The surface that this nanobody covers is made mostly of helices and loops, with a short stretch of strand, and it mixes exposed hydrophobic side chains with polar and charged ones. It belongs to a MIP18 family-like domain-containing protein from Companilactobacillus.

Target sequence: MDDKIMIIKNHLSEVIDPDMELDIINLGLIYDIELNQDICNIKMTMPTRSCQFGESITQNVIKAVEKIDFVSKCNLEMVWTPVWTKERMSKIARMTLGV

Starting nanobody (VHH): QVQLVESGGGLVQAGGSLKVSCAASGRTFSNLIMAWFRQAPGKEREFVSGIGRRGSAGYADSVKGRFTISRDNTKNTVSLQMDSLKPEDTAVYYCAAVDPVLRSFGSSDDDIYWGQGTQVTVSS

Co-folded model of the target and the binder:
Amino acid sequence: MDDKIMIIKNHLSEVIDPDMELDIINLGLIYDIELNQDICNIKMTMPTRSCQFGESITQNVIKAVEKIDFVSKCNLEMVWTPVWTKERMSKIARMTLGV
Amino acid sequence: QVQLVESGGGLVQAGGSLKVSCAASGRTFSNLIMAWFRQAPGKEREFVSGIGRRGSAGYADSVKGRFTISRDNTKNTVSLQMDSLKPEDTAVYYCAAVDPVLRSFGSSDDDIYWGQGTQVTVSS
């Protein structure tokens, strides 16, 4: 189970936020990953509700996860609690971006 | 896990140039955020430069315009070109990486992988 979650995270790390040019994992946008047999349920957020790349990022998440051979379906839930702040980013990502 | 090995350190005169490199092994390099830190005698380890997986780079104010970070995903290396070196740049330079697969959700905690360091000495 942990190995499958690591594989899912690795595929998710290929999804890049075009504004910040960092992967969504290092940005702290993924709140939860649950694998239920072959169904992957993901909870994620965006820095704001009106982020202009939100639709493309969510489509890229689904595509990245559904490429995985043990996943037949990715269900994506947008969540807004807890509110995202830059404190959720990796420390190296913050230093690189100057935030 | 991820192993980081620095090289290229040495002695150089002020105003000179030096390139340090870091080879990464053990994981897919292209997924890592890579960075250089340095530690001078009696000082805390400080951020020097970082580079995202697609090449977006950031620099500490003290090195902007003089240092250039780059990565080569085919050779699994990250490099720091250091120009216009000053004696205050003397430090052990450490390669660092964050692997997004190992990050805890909802936490600011990072598992940072560190290399052993390479000494850079700038004489006046």

Residues are numbered sequentially along each chain, not by an antibody scheme. All structures and binding effects described here are computed predictions, and none is an experimental finding.

At the outset, the binder's CDR3 runs across target residues M6, K9, N10, S13 and I25 and reaches the strand at Y31. CDR1 and the framework meet the target helix bearing I92 and M95, while CDR2 touches target S13 and I16. Each mutant is made from the best design so far and compared with it.

When A57S is introduced into the starting design, predicted binding is essentially unchanged. This CDR2 alanine only grazes target T96, and serine does the same. The added hydroxyl finds no evident partner, and the mutation is not kept.

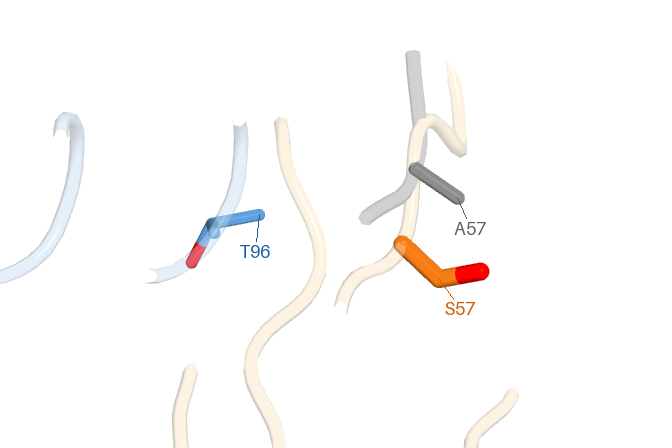
A57S beside target T96, with the old side chain in gray, the new one in orange and target residues in blue, as in all the close-ups. In every panel, a dashed line is a polar contact in that particular model; the description keeps to bonds found in a majority of the models.

If G50R is introduced, binding is expected to weaken. The CDR2 glycine lies lightly against target T96, and with arginine there the model cannot place the binder with confidence. A long, charged side chain may have no room against this helix, so glycine stays.

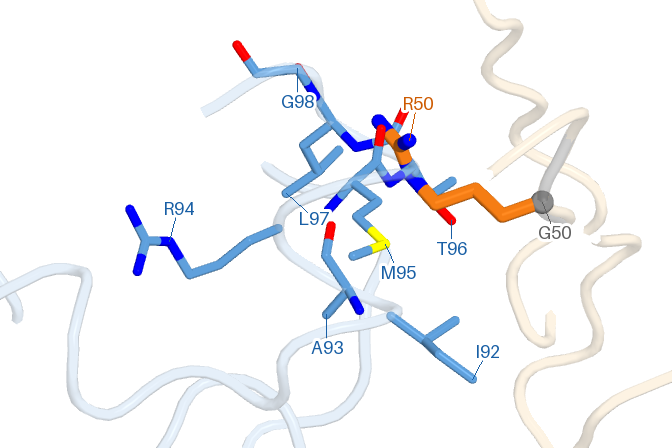
G50R laid onto the earlier design's pose, with target residues I92 to G98.

By the model's reckoning, the S56K mutant is a far stronger binder than the starting design. The CDR2 serine only brushes target E21 and T96, whereas lysine lies against E21 and L22 and forms a salt bridge with E21. Its charged tip suits the glutamate and its hydrocarbon stem suits the leucine, which probably explains the gain. Elsewhere, binder R53 gains a hydrogen bond to target S13, and binder D110 loses its packing against target K91. This becomes the best design so far.

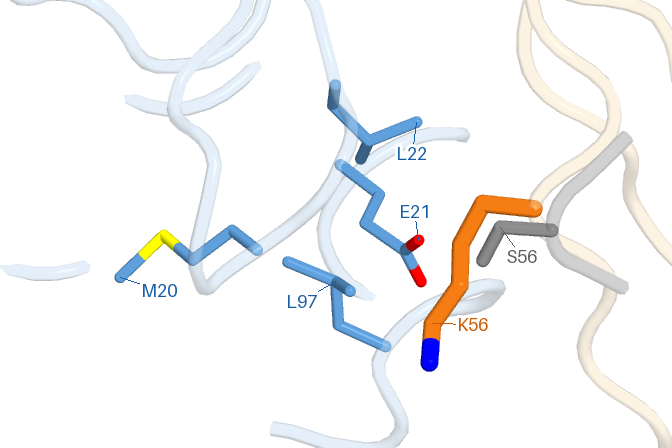
S56K with target M20, E21, L22 and L97.

When A57Y is added to that design, predicted binding is weakened. Tyrosine makes the same glancing contact with target T96 as alanine, so the contacts do not explain the loss. Since serine was tolerated, this part of CDR2 may simply favor a small residue. Alanine is retained.

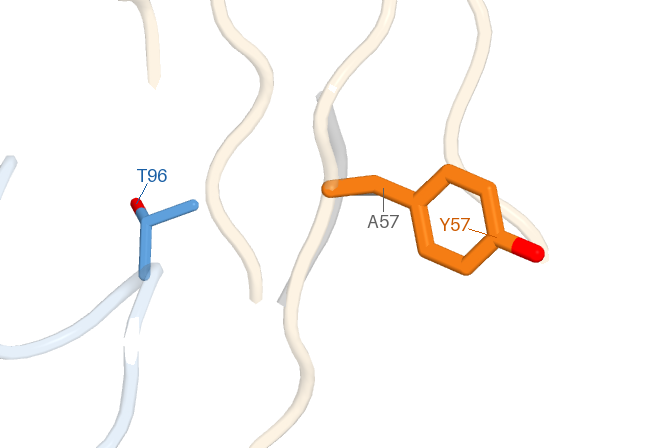
A57Y beside target T96.

If R103L is introduced, binding is predicted to improve. The CDR3 arginine hydrogen-bonds to the backbone of target I25 and R88 and rests against I25 and S90. Leucine gives up those bonds but keeps the backbone hydrogen bond to target K9, and it packs against N26 as well as I25 and S90. Binder D110 also regains its packing with target K91. Nonpolar bulk seems to serve better here than a charged group that is costly to strip of water. R103L is carried forward with S56K.

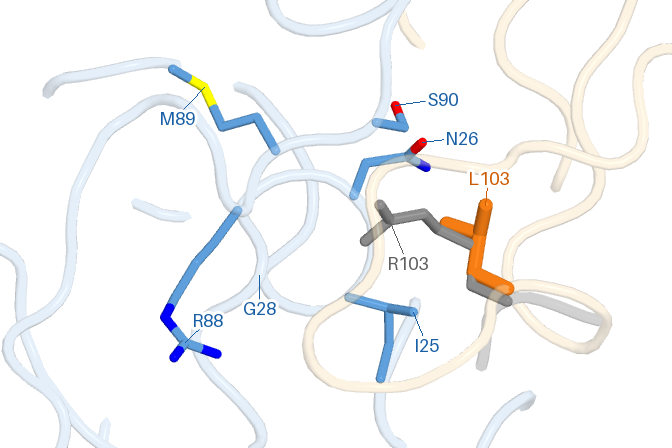
R103L with target I25, N26, G28, R88, M89 and S90.

The model rates the G50L mutant a far weaker binder than the best design so far. As with arginine, the glycine's light contact with target T96 gives way to an uncertain placement of the binder. A charged and a nonpolar replacement both lose ground, which points to size as the likely problem.

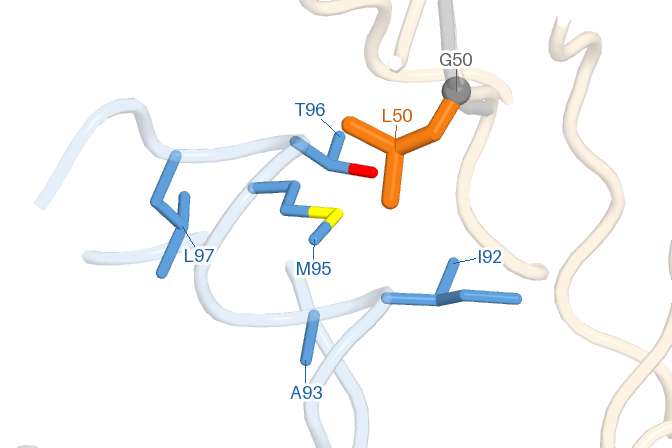
G50L laid onto the earlier design's pose, with target I92, A93, M95, T96 and L97.

When G58T is introduced, predicted binding is greatly weakened. This CDR2 glycine also just reaches target T96, and the threonine mutant yields no reliable model of the complex. The position may need the compactness or backbone freedom of glycine, though no contacts are available to test that idea.

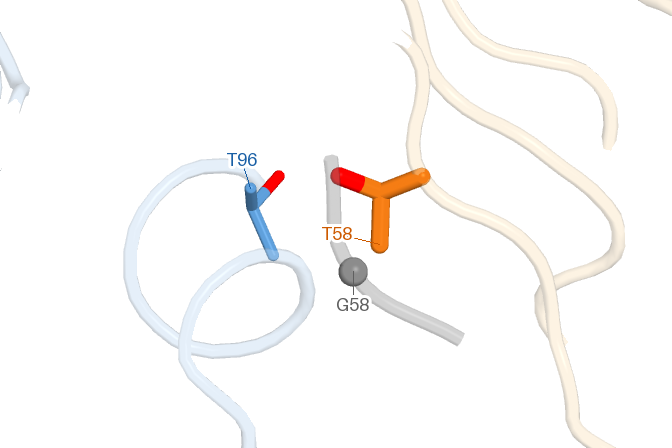
G58T beside target T96.

If the binder receives I33L in CDR1, binding is expected to improve. Isoleucine touches target L22, I92 and A93, while leucine keeps I92 and A93 and exchanges L22 for N26. The two side chains have the same size and similar hydrophobicity, so the benefit probably comes from shape, with the branch moved farther from the backbone. I33L joins S56K and R103L in the best design so far.

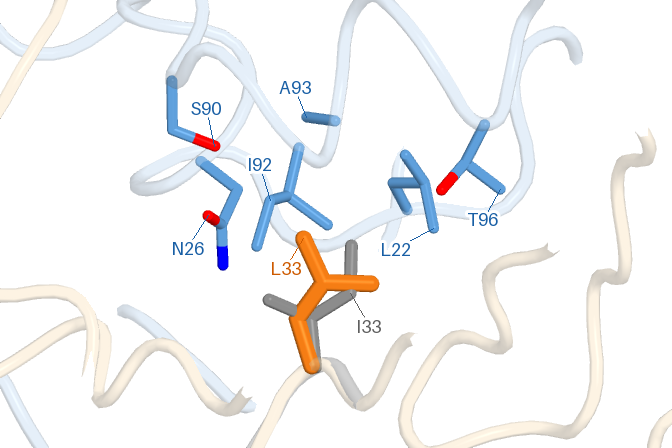
The binder's I33L with target L22, N26, S90, I92, A93 and T96.

By the model's estimate, the L103T mutant binds more weakly than that design. Threonine preserves the backbone hydrogen bond to target K9 but loses leucine's packing against I25, N26 and S90. It appears too short to fill the site, and leucine stays.

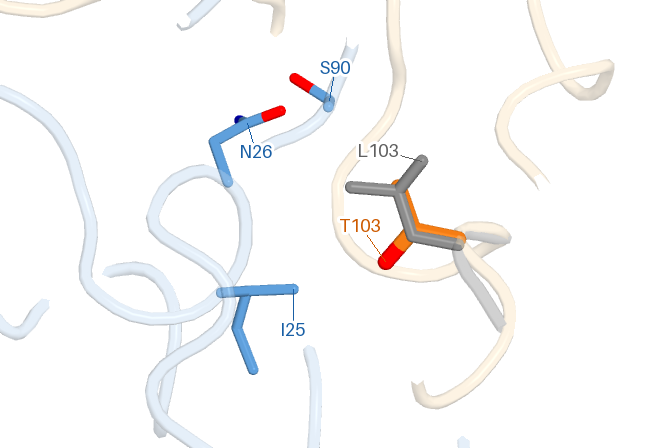
L103T with target I25, N26 and S90.

When D109E is introduced, computed binding stays about the same. The CDR3 aspartate is only marginally in contact with target K91, and glutamate makes no lasting contact with the target. A longer acidic side chain near a lysine does not guarantee a salt bridge, and the mutation is set aside.

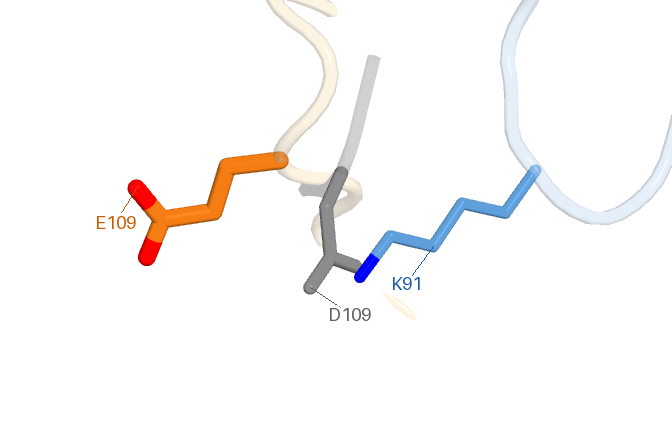
D109E near target K91.

If F105R is introduced, binding is expected to change little. The CDR3 phenylalanine spreads over target K9, I30, Y31, D32 and I33, whereas arginine touches only Y31. The contacts do not explain why losing so much packing costs so little, but the result suggests that this broad contact is dispensable. Phenylalanine remains, since nothing is gained.

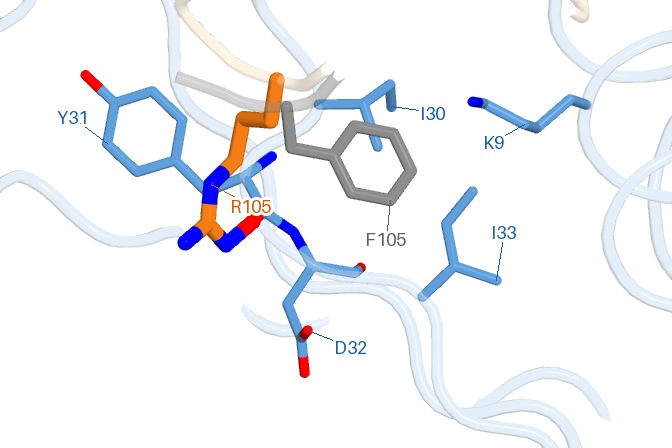
F105R with target K9, I30, Y31, D32 and I33.

In the model, the V101F mutant is a far weaker binder than the best design so far. The CDR3 valine sits against target M6, K9 and N10, with a backbone hydrogen bond to K9. Phenylalanine keeps that bond and the contacts with M6 and K9, but leaves N10. In addition, binder N31 loses its hydrogen bond to target N10, and binder R53 loses its bonds to target S13. The large ring probably pushes the neighboring loops away from this helix.

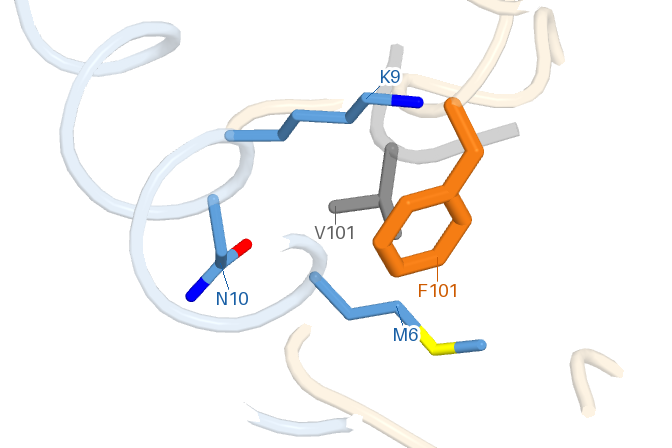
V101F with target M6, K9 and N10.

When I51L is introduced, predicted binding is weakened. Either CDR2 residue only skims target T96, and the differences appear elsewhere. Binder K56 gains a backbone hydrogen bond to target E21 and binder P100 gains contact with target D23, but binder R53 loses both its hydrogen bonds to target S13 and its packing against I16. The swap seems to act indirectly, by shifting CDR2, and isoleucine is kept.

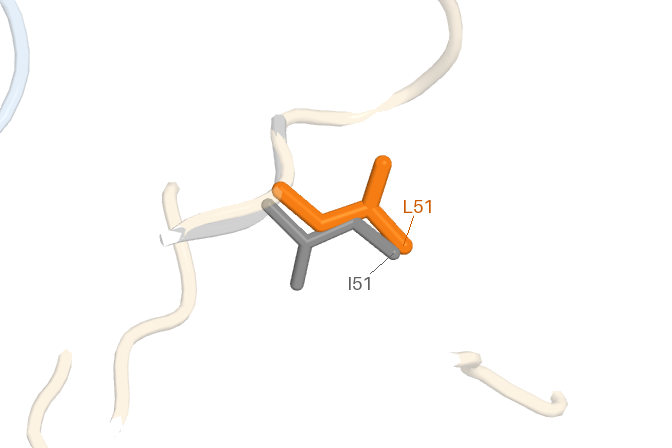
I51L, with no target residue close enough to be drawn.

If P100M is introduced, binding is predicted to weaken sharply. The CDR3 proline nestles against target S13 and I25, and with methionine the model finds no dependable arrangement of the two proteins. Proline is compact and restrains the backbone, so a long, flexible replacement may spoil both the fit and the shape of the loop.

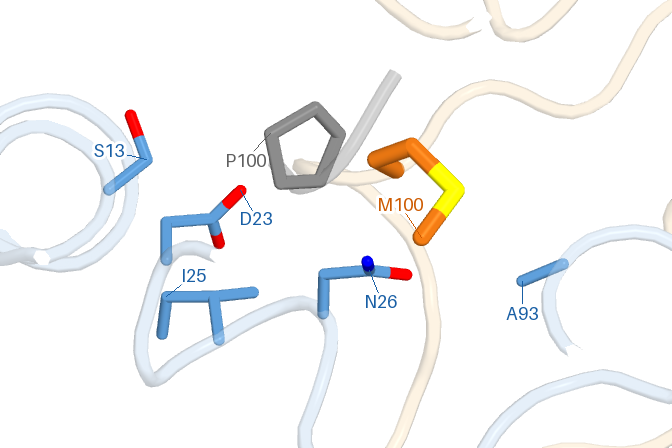
P100M with target S13, D23, I25, N26 and A93.

By the model's reckoning, the G106Q mutant is about as good a binder as the best design so far. This CDR3 glycine lies at the fringe of target R88, and glutamine forms no persistent contact. The added side chain probably points into solvent, and it is not adopted.

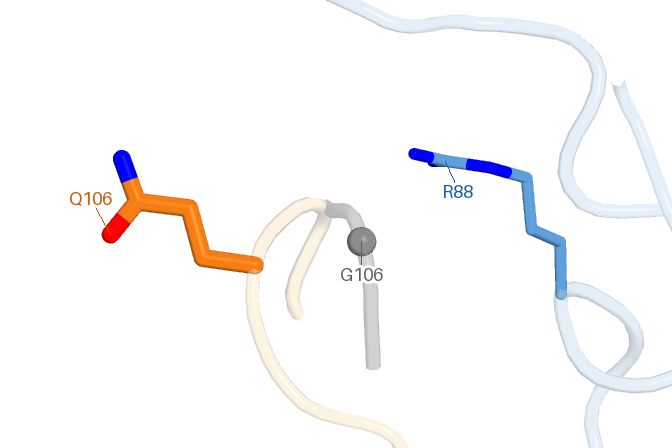
G106Q near target R88.

When L103M is introduced, predicted binding is essentially unchanged. Methionine reproduces leucine's packing against target I25, N26 and S90 and its backbone hydrogen bond to K9. Taken with the poorer showing of arginine and threonine, this suggests a site that prefers a nonpolar side chain with enough reach. Leucine stays.

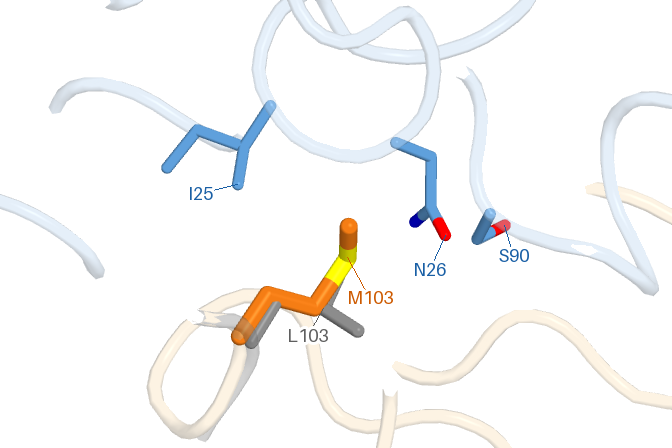
L103M with target I25, N26 and S90.

If G58R is introduced, binding is expected to weaken greatly. Where glycine only grazed target T96, arginine lies against E21 and L22 and hydrogen-bonds to the backbone of E21. Binder F47 gains contact with target T96, and binder R53 gains hydrogen bonds to target N10. However, binder L33 loses its packing against target N26, I92 and A93. The binder apparently shifts to accommodate the side chain, and the new contacts do not repay the loss. As with threonine, glycine is the better choice.

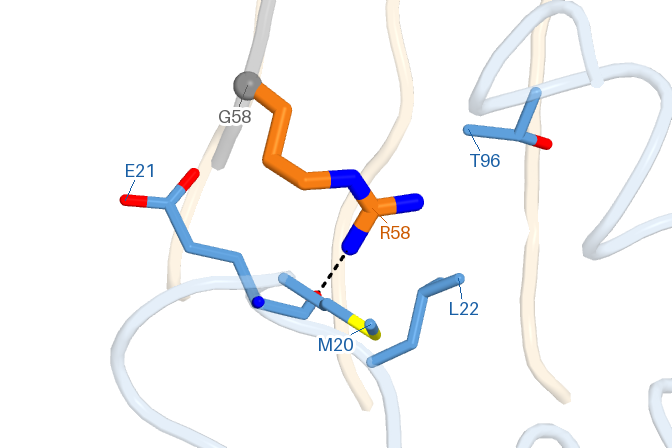
G58R with target M20, E21, L22 and T96, the old binder laid onto the new pose.

The best design overall is I33L/S56K/R103L. It is predicted to bind far better than the starting nanobody, and its interface is modelled with confidence.

Final sequence: QVQLVESGGGLVQAGGSLKVSCAASGRTFSNLLMAWFRQAPGKEREFVSGIGRRGKAGYADSVKGRFTISRDNTKNTVSLQMDSLKPEDTAVYYCAAVDPVLLSFGSSDDDIYWGQGTQVTVSS

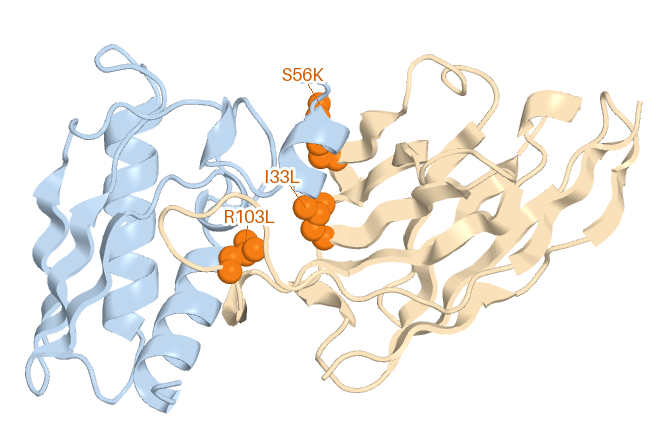
The whole final complex, with the target in pale blue, the binder in pale orange and the side chains that differ from the start as orange spheres.

The predictions favor a binder that covers the target's hydrophobic helix face with well-fitted nonpolar residues. Binder L33, A35, F37, V98 and I112 gather around target I92, while F37 and F47 cover M95. In CDR3, the favored residues are proline at 100 against target S13 and I25, compact valine at 101 against M6, K9 and N10, and leucine or methionine at 103 against I25, N26 and S90. Positions 101 and 103 also make backbone hydrogen bonds to target K9.

Around this core, the predictions favor lysine at binder position 56. It lies against target E21 and L22 in the final model, although the salt bridge seen earlier does not persist there. Hydrogen bonds from binder N31 to target N10 and from binder R53 to target S13 also appear worth preserving, while binder positions 105, 106 and 109 tolerate the substitutions tried. The changes to avoid are added side chains at binder G50 and G58, large aromatic rings at 57 and 101, leucine at 51, loss of the proline at 100, and a short polar residue or an arginine at 103.